# Designing a minibinder for a Paenibacillus HxlR family regulator

The target is an HxlR family transcriptional regulator from Paenibacillus.

Target sequence: MTTAKSSNNYIPKTPLTIECNVEKTLEVLGGKWAFLVLRELFDGTQRFGALQRKITNVSPRALTSTLRHLEEHGVLERHVFPTVPVTVEYSLTPKGEDLHQILKEMKLWSAKWT

Starting binder, a 64-residue minibinder: SEDEMSKFAKAAIAVFLAARESGSHDAEEISKRIKELFKILFPGASEEKRKELRKEFKELLEKV

The predicted pose of the binder on its target:
């Protein structure tokens, strides 16, 4: 319902209902750690230990859970190499890079917000 | 708190994505929508808490 405060700038109820594509994007960013993990991967491929060191206070269990979540949504991929010990690396997929571009747009928008 | 920051971030992202899909809106209009949505999501939040959450969200975006 339109409010008296803004005839052309009101927030309609429909955006809060979230369209399917928007809802799916928000599911990817769910939880405290997902955004932080993605942010580190924007700088390139990372190993588990590096992510744990860079993300203050994340437990190994929370980090594992978050990486699995992001992998399931197709925004990152896990690569296992037969080294001794085994090397596991994480990097963005093309879908993850698209999400990076969306967040860059939001960063530019937020710079104008006081 | 972590839960409050997550709710605010989701609301801000939702408004941003909706504005992007419906066409170009300037930053002032989007900011007004986010502020109003914040009041709906956190009706008991103090003005100090609201400013804190906005600052935290901008800091999260700083390194993107």
């Amino acid at each position: 319902m339109t409010t008296a405060k803004s005839s052309n700038n009101y927030i309609p109820k429909t955006p809060l209902t979230i369209e399917c594509n928007v809802e799916k994007t928000l599911e990817v960013l769910g939880g405290k750690w997902a955004f932080l993990v993605l942010r580190e991967l924007f700088d390139g491929t990372q190993r588990f230990g590096a992510l744990q060191r860079k993300i203050t206070n994340v437990s190994p269990r929370a980090l594992t859970s978050t990486l699995r979540h992001l992998e399931e949504h197709g925004v990152l991929e896990r690569h296992v190499f037969p080294t001794v010990p085994v090397t596991v690396e994480y990097s963005l997929t093309p879908k993850g890079e698209d999400l990076h571009q969306i967040l860059k747009e939001m960063k530019l928008w937020s710079a104008k917000w006081t | 708190s972590e839960d409050e920051m997550s709710k605010f971030a989701k609301a801000a992202i939702a408004v941003f994505l909706a504005a992007r899909e419906s066409g170009s809106h300037d930053a002032e209009e989007i900011s007004k929508r986010i502020k109003e949505l914040f009041k709906i999501l956190f009706p008991g939040a103090s003005e100090e808490k609201r400013k804190e959450l906005r600052k935290e969200f901008k800091e999260l975006l700083e390194k993107v």

Every structure and effect described here comes from a computational prediction, not from a measurement.

## Helix 1 and its neighbors

The first mutant is K10V+I13M+I30L. In the starting binder, K10 on helix 1 only grazes target L26 and G30, I13 rests against target L26, L29 and M106, and I30 on helix 2 touches target W109. Predicted affinity increases relative to the start, and this mutant becomes the parent.

The binder shifts its pose. V10 settles against target T25, L26, L29 and F35, while M13 reaches target L29, L99, I102, L103 and M106. L30 has no consistent contact. A compact valine and a long, flexible methionine plausibly suit this greasy surface, though the three substitutions cannot be credited separately.

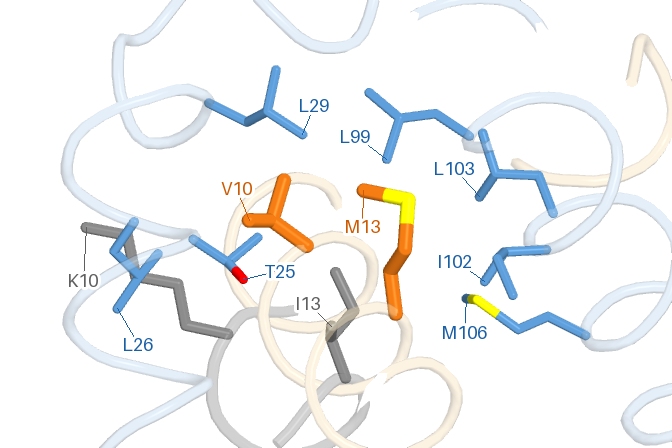
Binder substitutions I13M and K10V, with old side chains in gray, new ones in orange, and target residues including L26, L29, I102 and M106 in blue. Each close-up shows one of several predicted models, with close polar atoms joined by dashes; the description keeps to bonds found in a majority of the models.

Next comes A14G+A18D, both on helix 1. A14 lies against target V22 and T25, and A18 against target N21. The pair leaves the binder's predicted hold tighter than the parent's, and both substitutions are carried forward.

D18 now hydrogen bonds to target N21, which an alanine side chain cannot do. G14 makes only glancing contact, but the backbone of binder V10 gains a hydrogen bond to target T25. Removing a methyl group may let the helix sit closer.

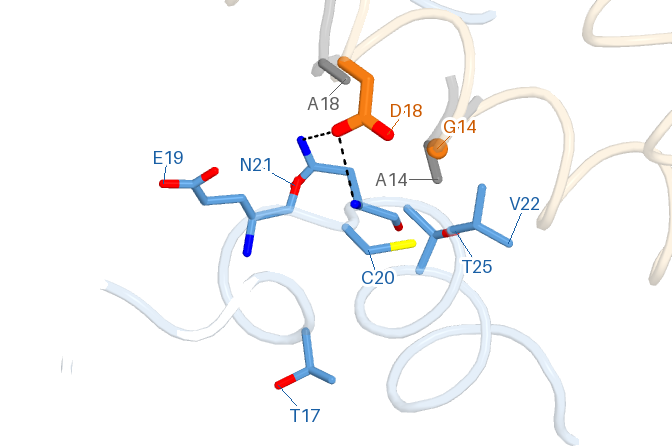
A18D and A14G on the binder, near target N21, V22 and T25.

In A12E+F57Q, both old residues touch target M106, and F57, on helix 3, also meets target W113. Modelled engagement of the target wanes sharply, so the parent stays.

E12 still touches M106, but Q57 loses the phenylalanine's contacts. The likely cost is polar chemistry on a hydrophobic patch: a charge beside a methionine, and an amide in place of an aromatic ring.

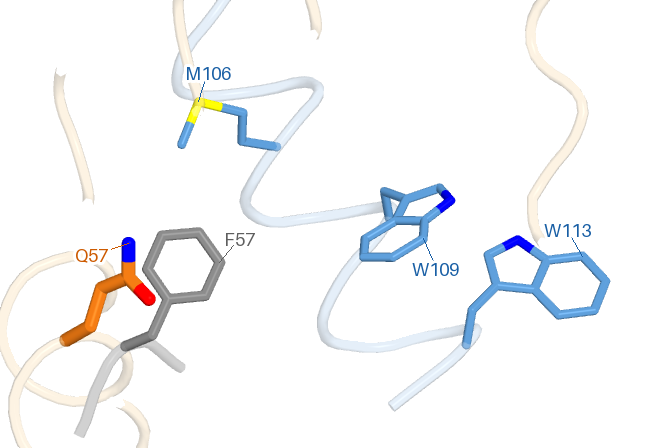
Binder F57Q with target M106, W109 and W113.

M13H+I34Y+V64Q changes three nonpolar contacts. M13 sits in the target's cluster of L29, L99, I102, L103 and M106, I34 on helix 2 lies against target W109 and W113, and the terminal V64 touches target L103. Predicted affinity falls far below the parent's.

The mutant cannot be placed reliably on the target, so there are no new contacts to read. A polar histidine ring among so many hydrophobic side chains is a reasonable suspect, but the other substitutions could contribute.

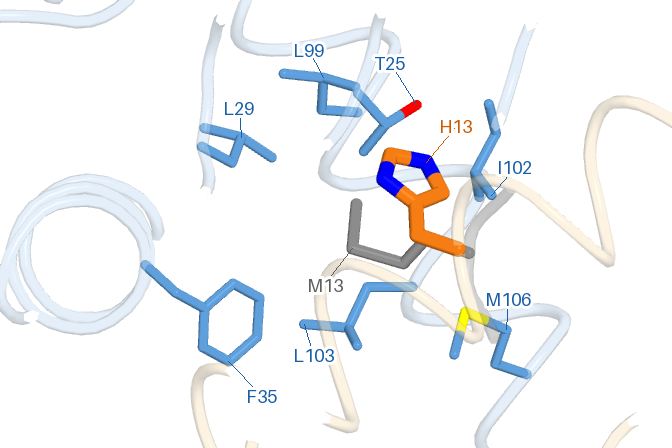
Binder M13H amid target L29, L99, I102, L103 and M106.

V10K+D18A restores two starting residues. In the parent, V10 contacts target T25, L26, L29 and F35, and D18 hydrogen bonds to target N21. The reversal leaves the computed hold looser.

K10 touches L26 and L29 and bonds to the L29 backbone, but gives up T25 and F35. A18 makes no lasting contact. This suggests that at least one of V10 and D18 is doing useful work.

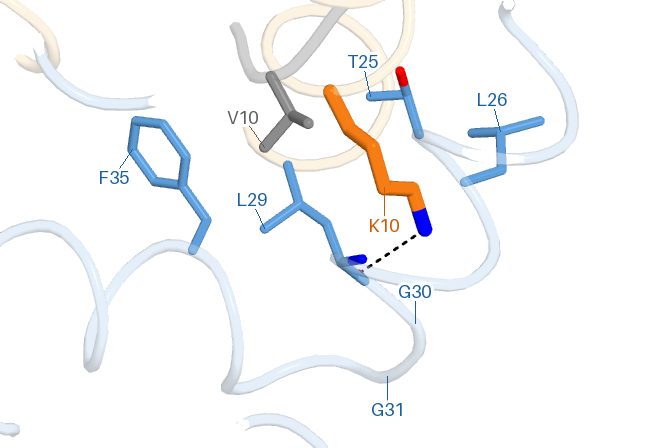
Binder V10K beside target T25, L26, L29 and F35.

L17M+D18Y+R54L replaces L17, which touches target N21 and I102, the N21-bonding D18, and R54, which lies against target W113. Predicted engagement drops steeply.

M17 keeps only I102, and L54 loses touch with the target. Y18 spreads across target T17, I18 and N21, yet the hydrogen bonds to N21 from binder positions 18 and 21 both disappear. The larger ring apparently does not make up for what is lost.

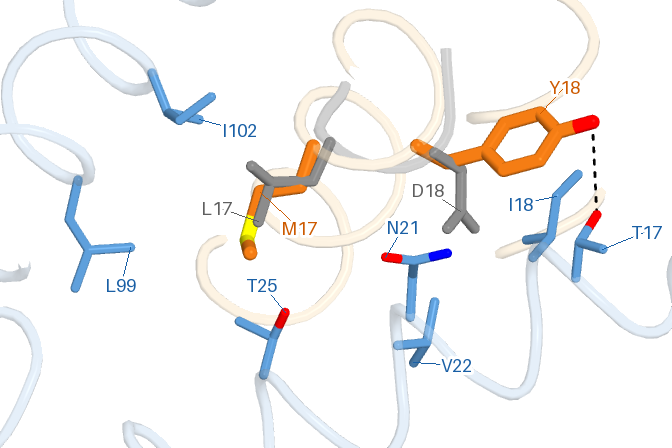
D18Y and L17M on the binder, with target T17, I18, N21 and I102.

G14L+F16V adds bulk at one position and trims it at another. G14 skims target N21, V22 and T25, while F16 lies against target E105, M106 and W109. Modelled affinity is much lower than the parent's.

No dependable binding arrangement emerges. Leucine may be too big for the space at position 14, and valine too short to replace the ring at 16. Either would be consistent with the result.

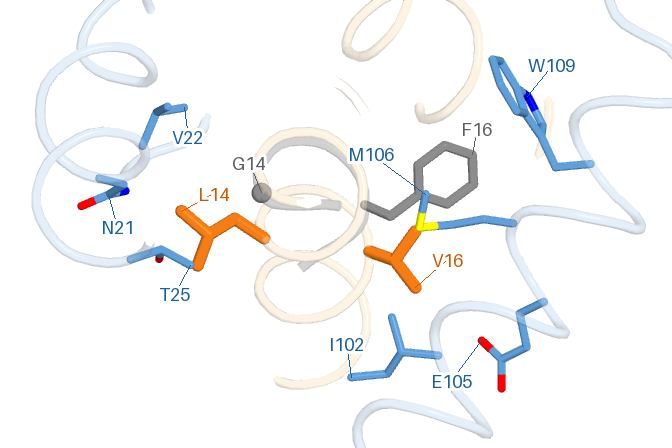
Binder F16V and G14L, with target V22, T25, E105, M106 and W109.

## Around the target's M106, W109 and W113

A12I+E21D+I34L is a more conservative set. A12 touches target M106, E21 hydrogen bonds to target N21, and I34 contacts both target W109 and W113. The binder's hold is predicted to loosen.

I12 and D21 keep their partners, but L34 retains only W109, and the bond from binder V10 to target T25 is lost. Small changes in shape may be enough to disturb how the helices sit.

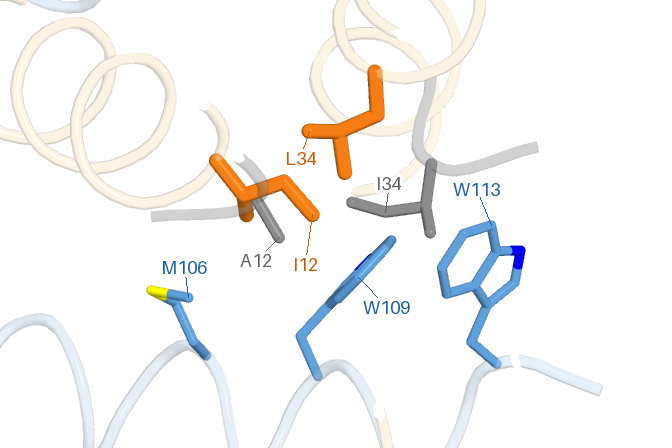
Binder I34L and A12I next to target M106, W109 and W113.

D3P+V10Q+I34A alters D3, which only brushes target K32, along with V10 on the target's T25, L26, L29 and F35 patch and I34 on its two tryptophans. Computed engagement fades drastically.

Again the complex is too uncertain to interpret. Glutamine brings polarity to a greasy site, alanine removes most of a hydrophobic side chain, and proline can disrupt a helix, so there are several possible causes.

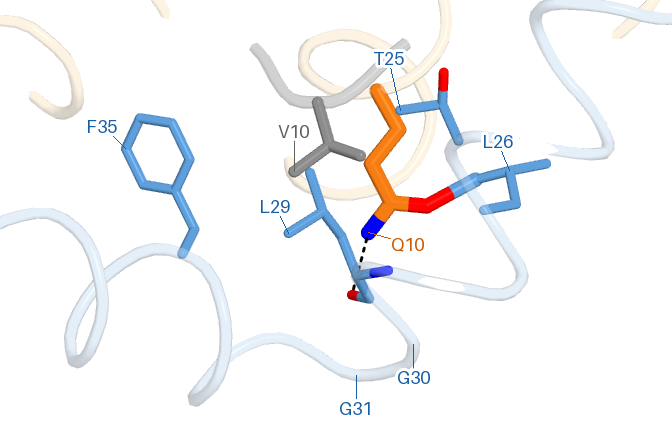
Binder V10Q near target T25, L26, L29 and F35.

H25K+L61Y pairs a loop position that has no regular target contact with L61 on helix 3, which touches target M106 and K107. Predicted affinity decreases greatly relative to the parent.

K25 remains away from the target. Y61 adds target F35 and L103, but binder S6 loses target F35, F57 loses target M106, and V10 loses its bond to target T25. The rigid ring may make room for itself at the expense of other contacts.

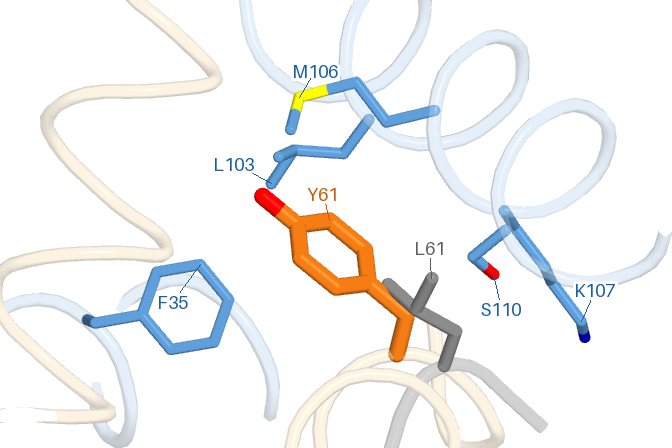
Binder L61Y among target F35, L103, M106 and K107.

In the current parent, L30 does touch target W109, while K58 lies along target S110 and W113 and hydrogen bonds to the W113 backbone. Changing both, L30W+K58I, leaves the modelled hold far looser.

W30 reaches target M106 as well as W109, but binder I34 loses W109. I58 scarcely reaches S110, and its side chain cannot donate a hydrogen bond. Lysine probably suits this spot because it offers both a long nonpolar stem and a polar tip.

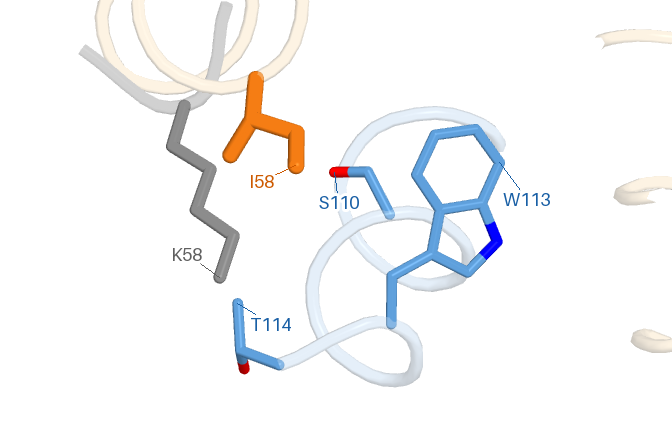
Binder K58I with target S110, W113 and T114.

H25G+L61M revisits the loop histidine, which stays clear of the target, and the leucine against target M106 and K107. Predicted engagement intensifies, and this mutant is the new parent.

M61 keeps both contacts and adds target S110. Binder S31 and F57 pick up target W109, and F8 picks up target W113. Methionine's flexibility may let it fit where tyrosine seemed disruptive. G25 touches nothing on the target but could ease the loop's turn, so the gain belongs to the pair.

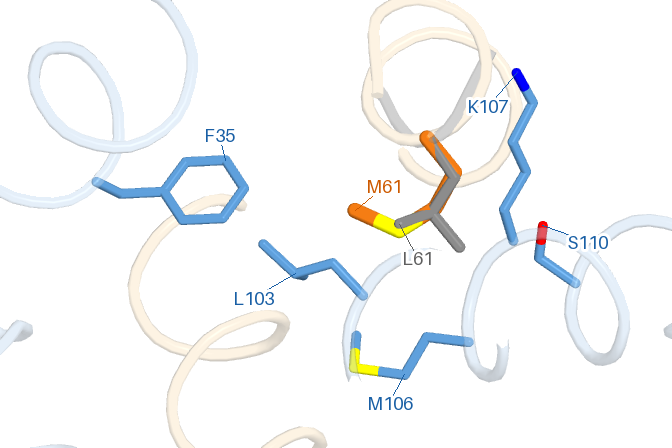
Binder L61M alongside target M106, K107 and S110.

## Polar contacts and the flanks of the hydrophobic patch

R20K+K63I changes two basic residues. R20 forms a salt bridge with target D98 and touches target I102, while K63 lies against target R39. Expected affinity falls well below the parent's.

K20 keeps I102 but switches its salt bridge to target E105, and I63 bonds to R39 through its backbone. Binder D18 loses its bond to the target N21 backbone, and S31 its bond to target W109. Keeping the charge at position 20 does not preserve the geometry, perhaps because lysine lacks arginine's reach and forked tip.

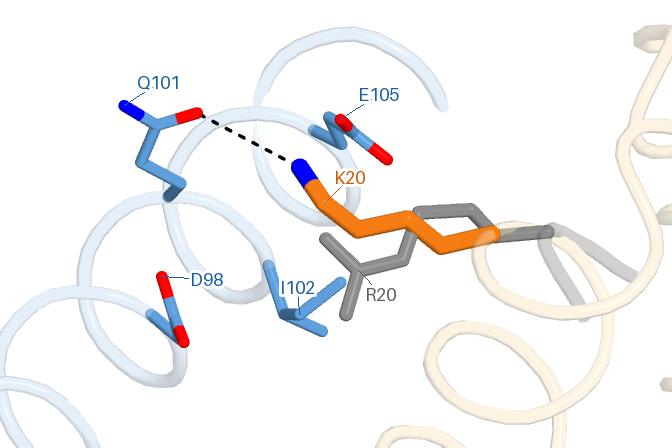
Binder R20K with target D98, I102 and E105.

V10K+R54L+M61L replaces V10 on the patch from target T25 to F35, R54 against target W113 and T114, and M61 against target M106, K107 and S110. The predicted hold becomes much looser.

K10 bonds to the backbone of target L29 and G31 but again abandons T25 and F35. L54 drops T114, and L61 drops S110. Each position gives something up, and the losses may add together.

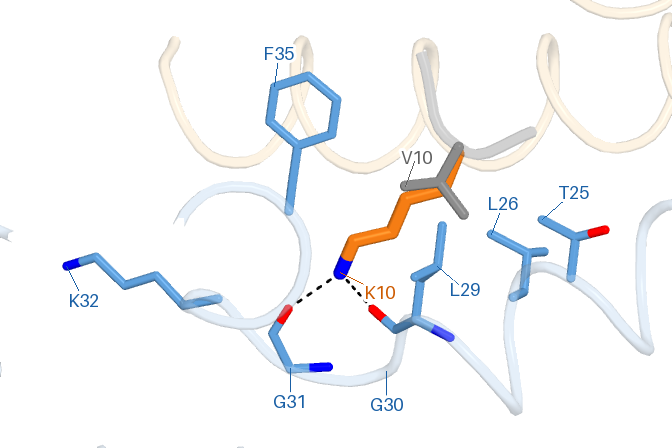
Binder V10K near target T25, L26, L29, G31 and F35.

In L17Y+S31T, the old L17 touches target N21 and I102, and S31 touches and hydrogen bonds to target W109. Modelled engagement wanes compared with the parent.

Y17 keeps both neighbors and adds a hydrogen bond to target D98, while T31 preserves serine's contacts. These local contacts do not explain the decline, although binder V10 does lose its bond to target T25.

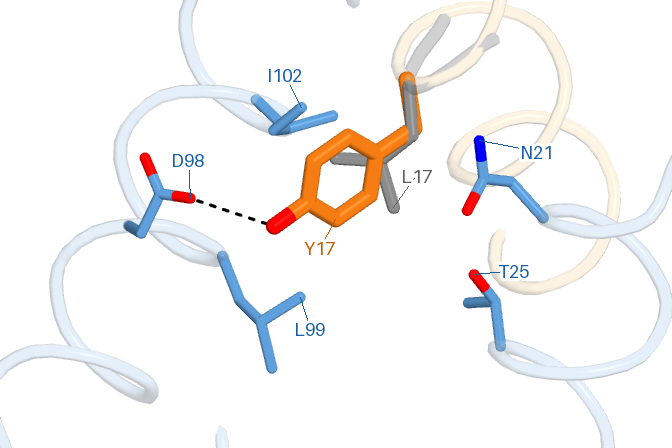
Binder L17Y beside target N21, D98 and I102.

L17Y+A27V makes the same swap of the leucine against target N21 and I102, this time with a change at A27, which has no stable target contact. Computed affinity decreases relative to the parent.

V27 also stays off the target, and Y17 touches only I102. Binder V10 loses its bond to target T25, and D18 its bond to the target N21 backbone. Two declines sharing L17Y suggest that tyrosine unsettles helix 1, though it is never tested alone.

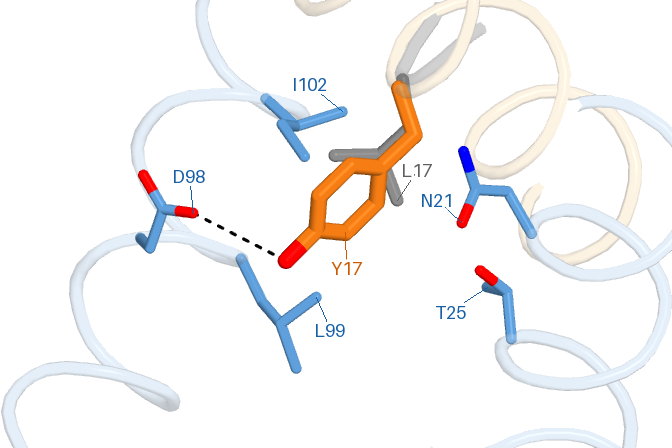
Binder L17Y with target N21, T25 and I102.

D18E+M61F changes D18, which hydrogen bonds to both the side chain and the backbone of target N21, and M61, which touches target M106, K107 and S110. Together they leave the predicted hold far looser.

E18 touches target E19 and N21 but makes neither hydrogen bond, and its charge may be unwelcome near E19. F61 trades target S110 for L103 and bonds to K107 through its backbone. As with tyrosine at 61, helix 1 loses contacts, hinting that a ring here tilts the binder.

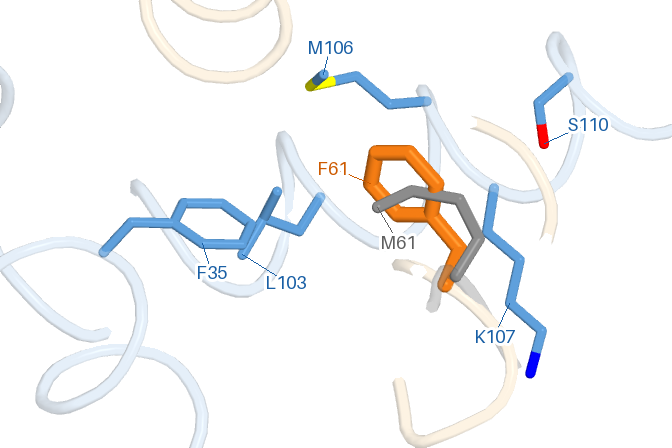
Binder M61F among target L103, M106, K107 and S110.

## What this target wants from a binder

The best design is the H25G+L61M mutant, which carries K10V+I13M+A14G+A18D+H25G+I30L+L61M relative to the start. Its predicted binding is far better than the starting binder's, and its modelled interface is confident.

Final sequence: SEDEMSKFAVAAMGVFLDARESGSGDAEELSKRIKELFKILFPGASEEKRKELRKEFKELMEKV

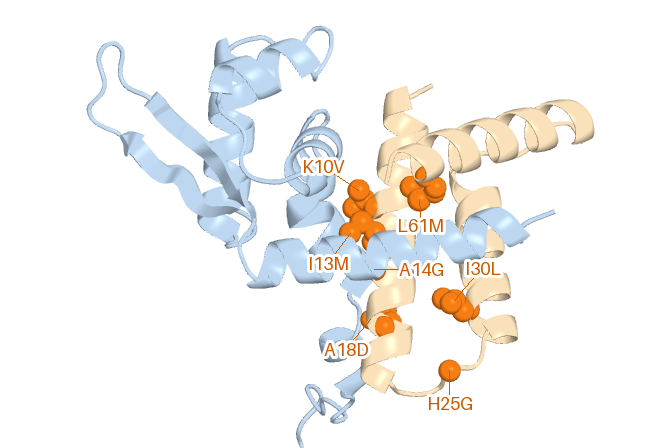
The final complex, with the target in pale blue, the binder in pale orange, and side chains that differ from the start as orange spheres.

Every mutant combines substitutions, so preferences at single positions are inferences. The predictions favor a hydrophobic center on binder helix 1: compact V10 against target T25, L26, L29 and F35, flexible M13 reaching target L29, L99, I102, L103 and M106, and aromatic F16 against target I102, M106 and W109. Small residues at binder 12 and 14, with leucine at 17, appear to let that helix sit close. Its backbone bond from V10 to target T25 vanishes in many of the mutants predicted to be weaker.

Beside this center, the favored polar contacts are binder D18 and E21 to target N21, and binder R20 to target D98. Along the target's stretch from M106 to T114, the predictions favor binder S31 and I34 at W109, aromatic F57, flexible M61, and the long basic side chains of R54 and K58 at W113.

The predictions disfavor mutants with polar residues at binder 10, 12, 13 or 57, added bulk at 14, aromatic rings at 17, 18, 30 or 61, or aliphatic replacements at 54 and 58. Even the like-for-like changes D18E and R20K appear only in mutants predicted to be much weaker, so side-chain length seems to matter here as well as charge.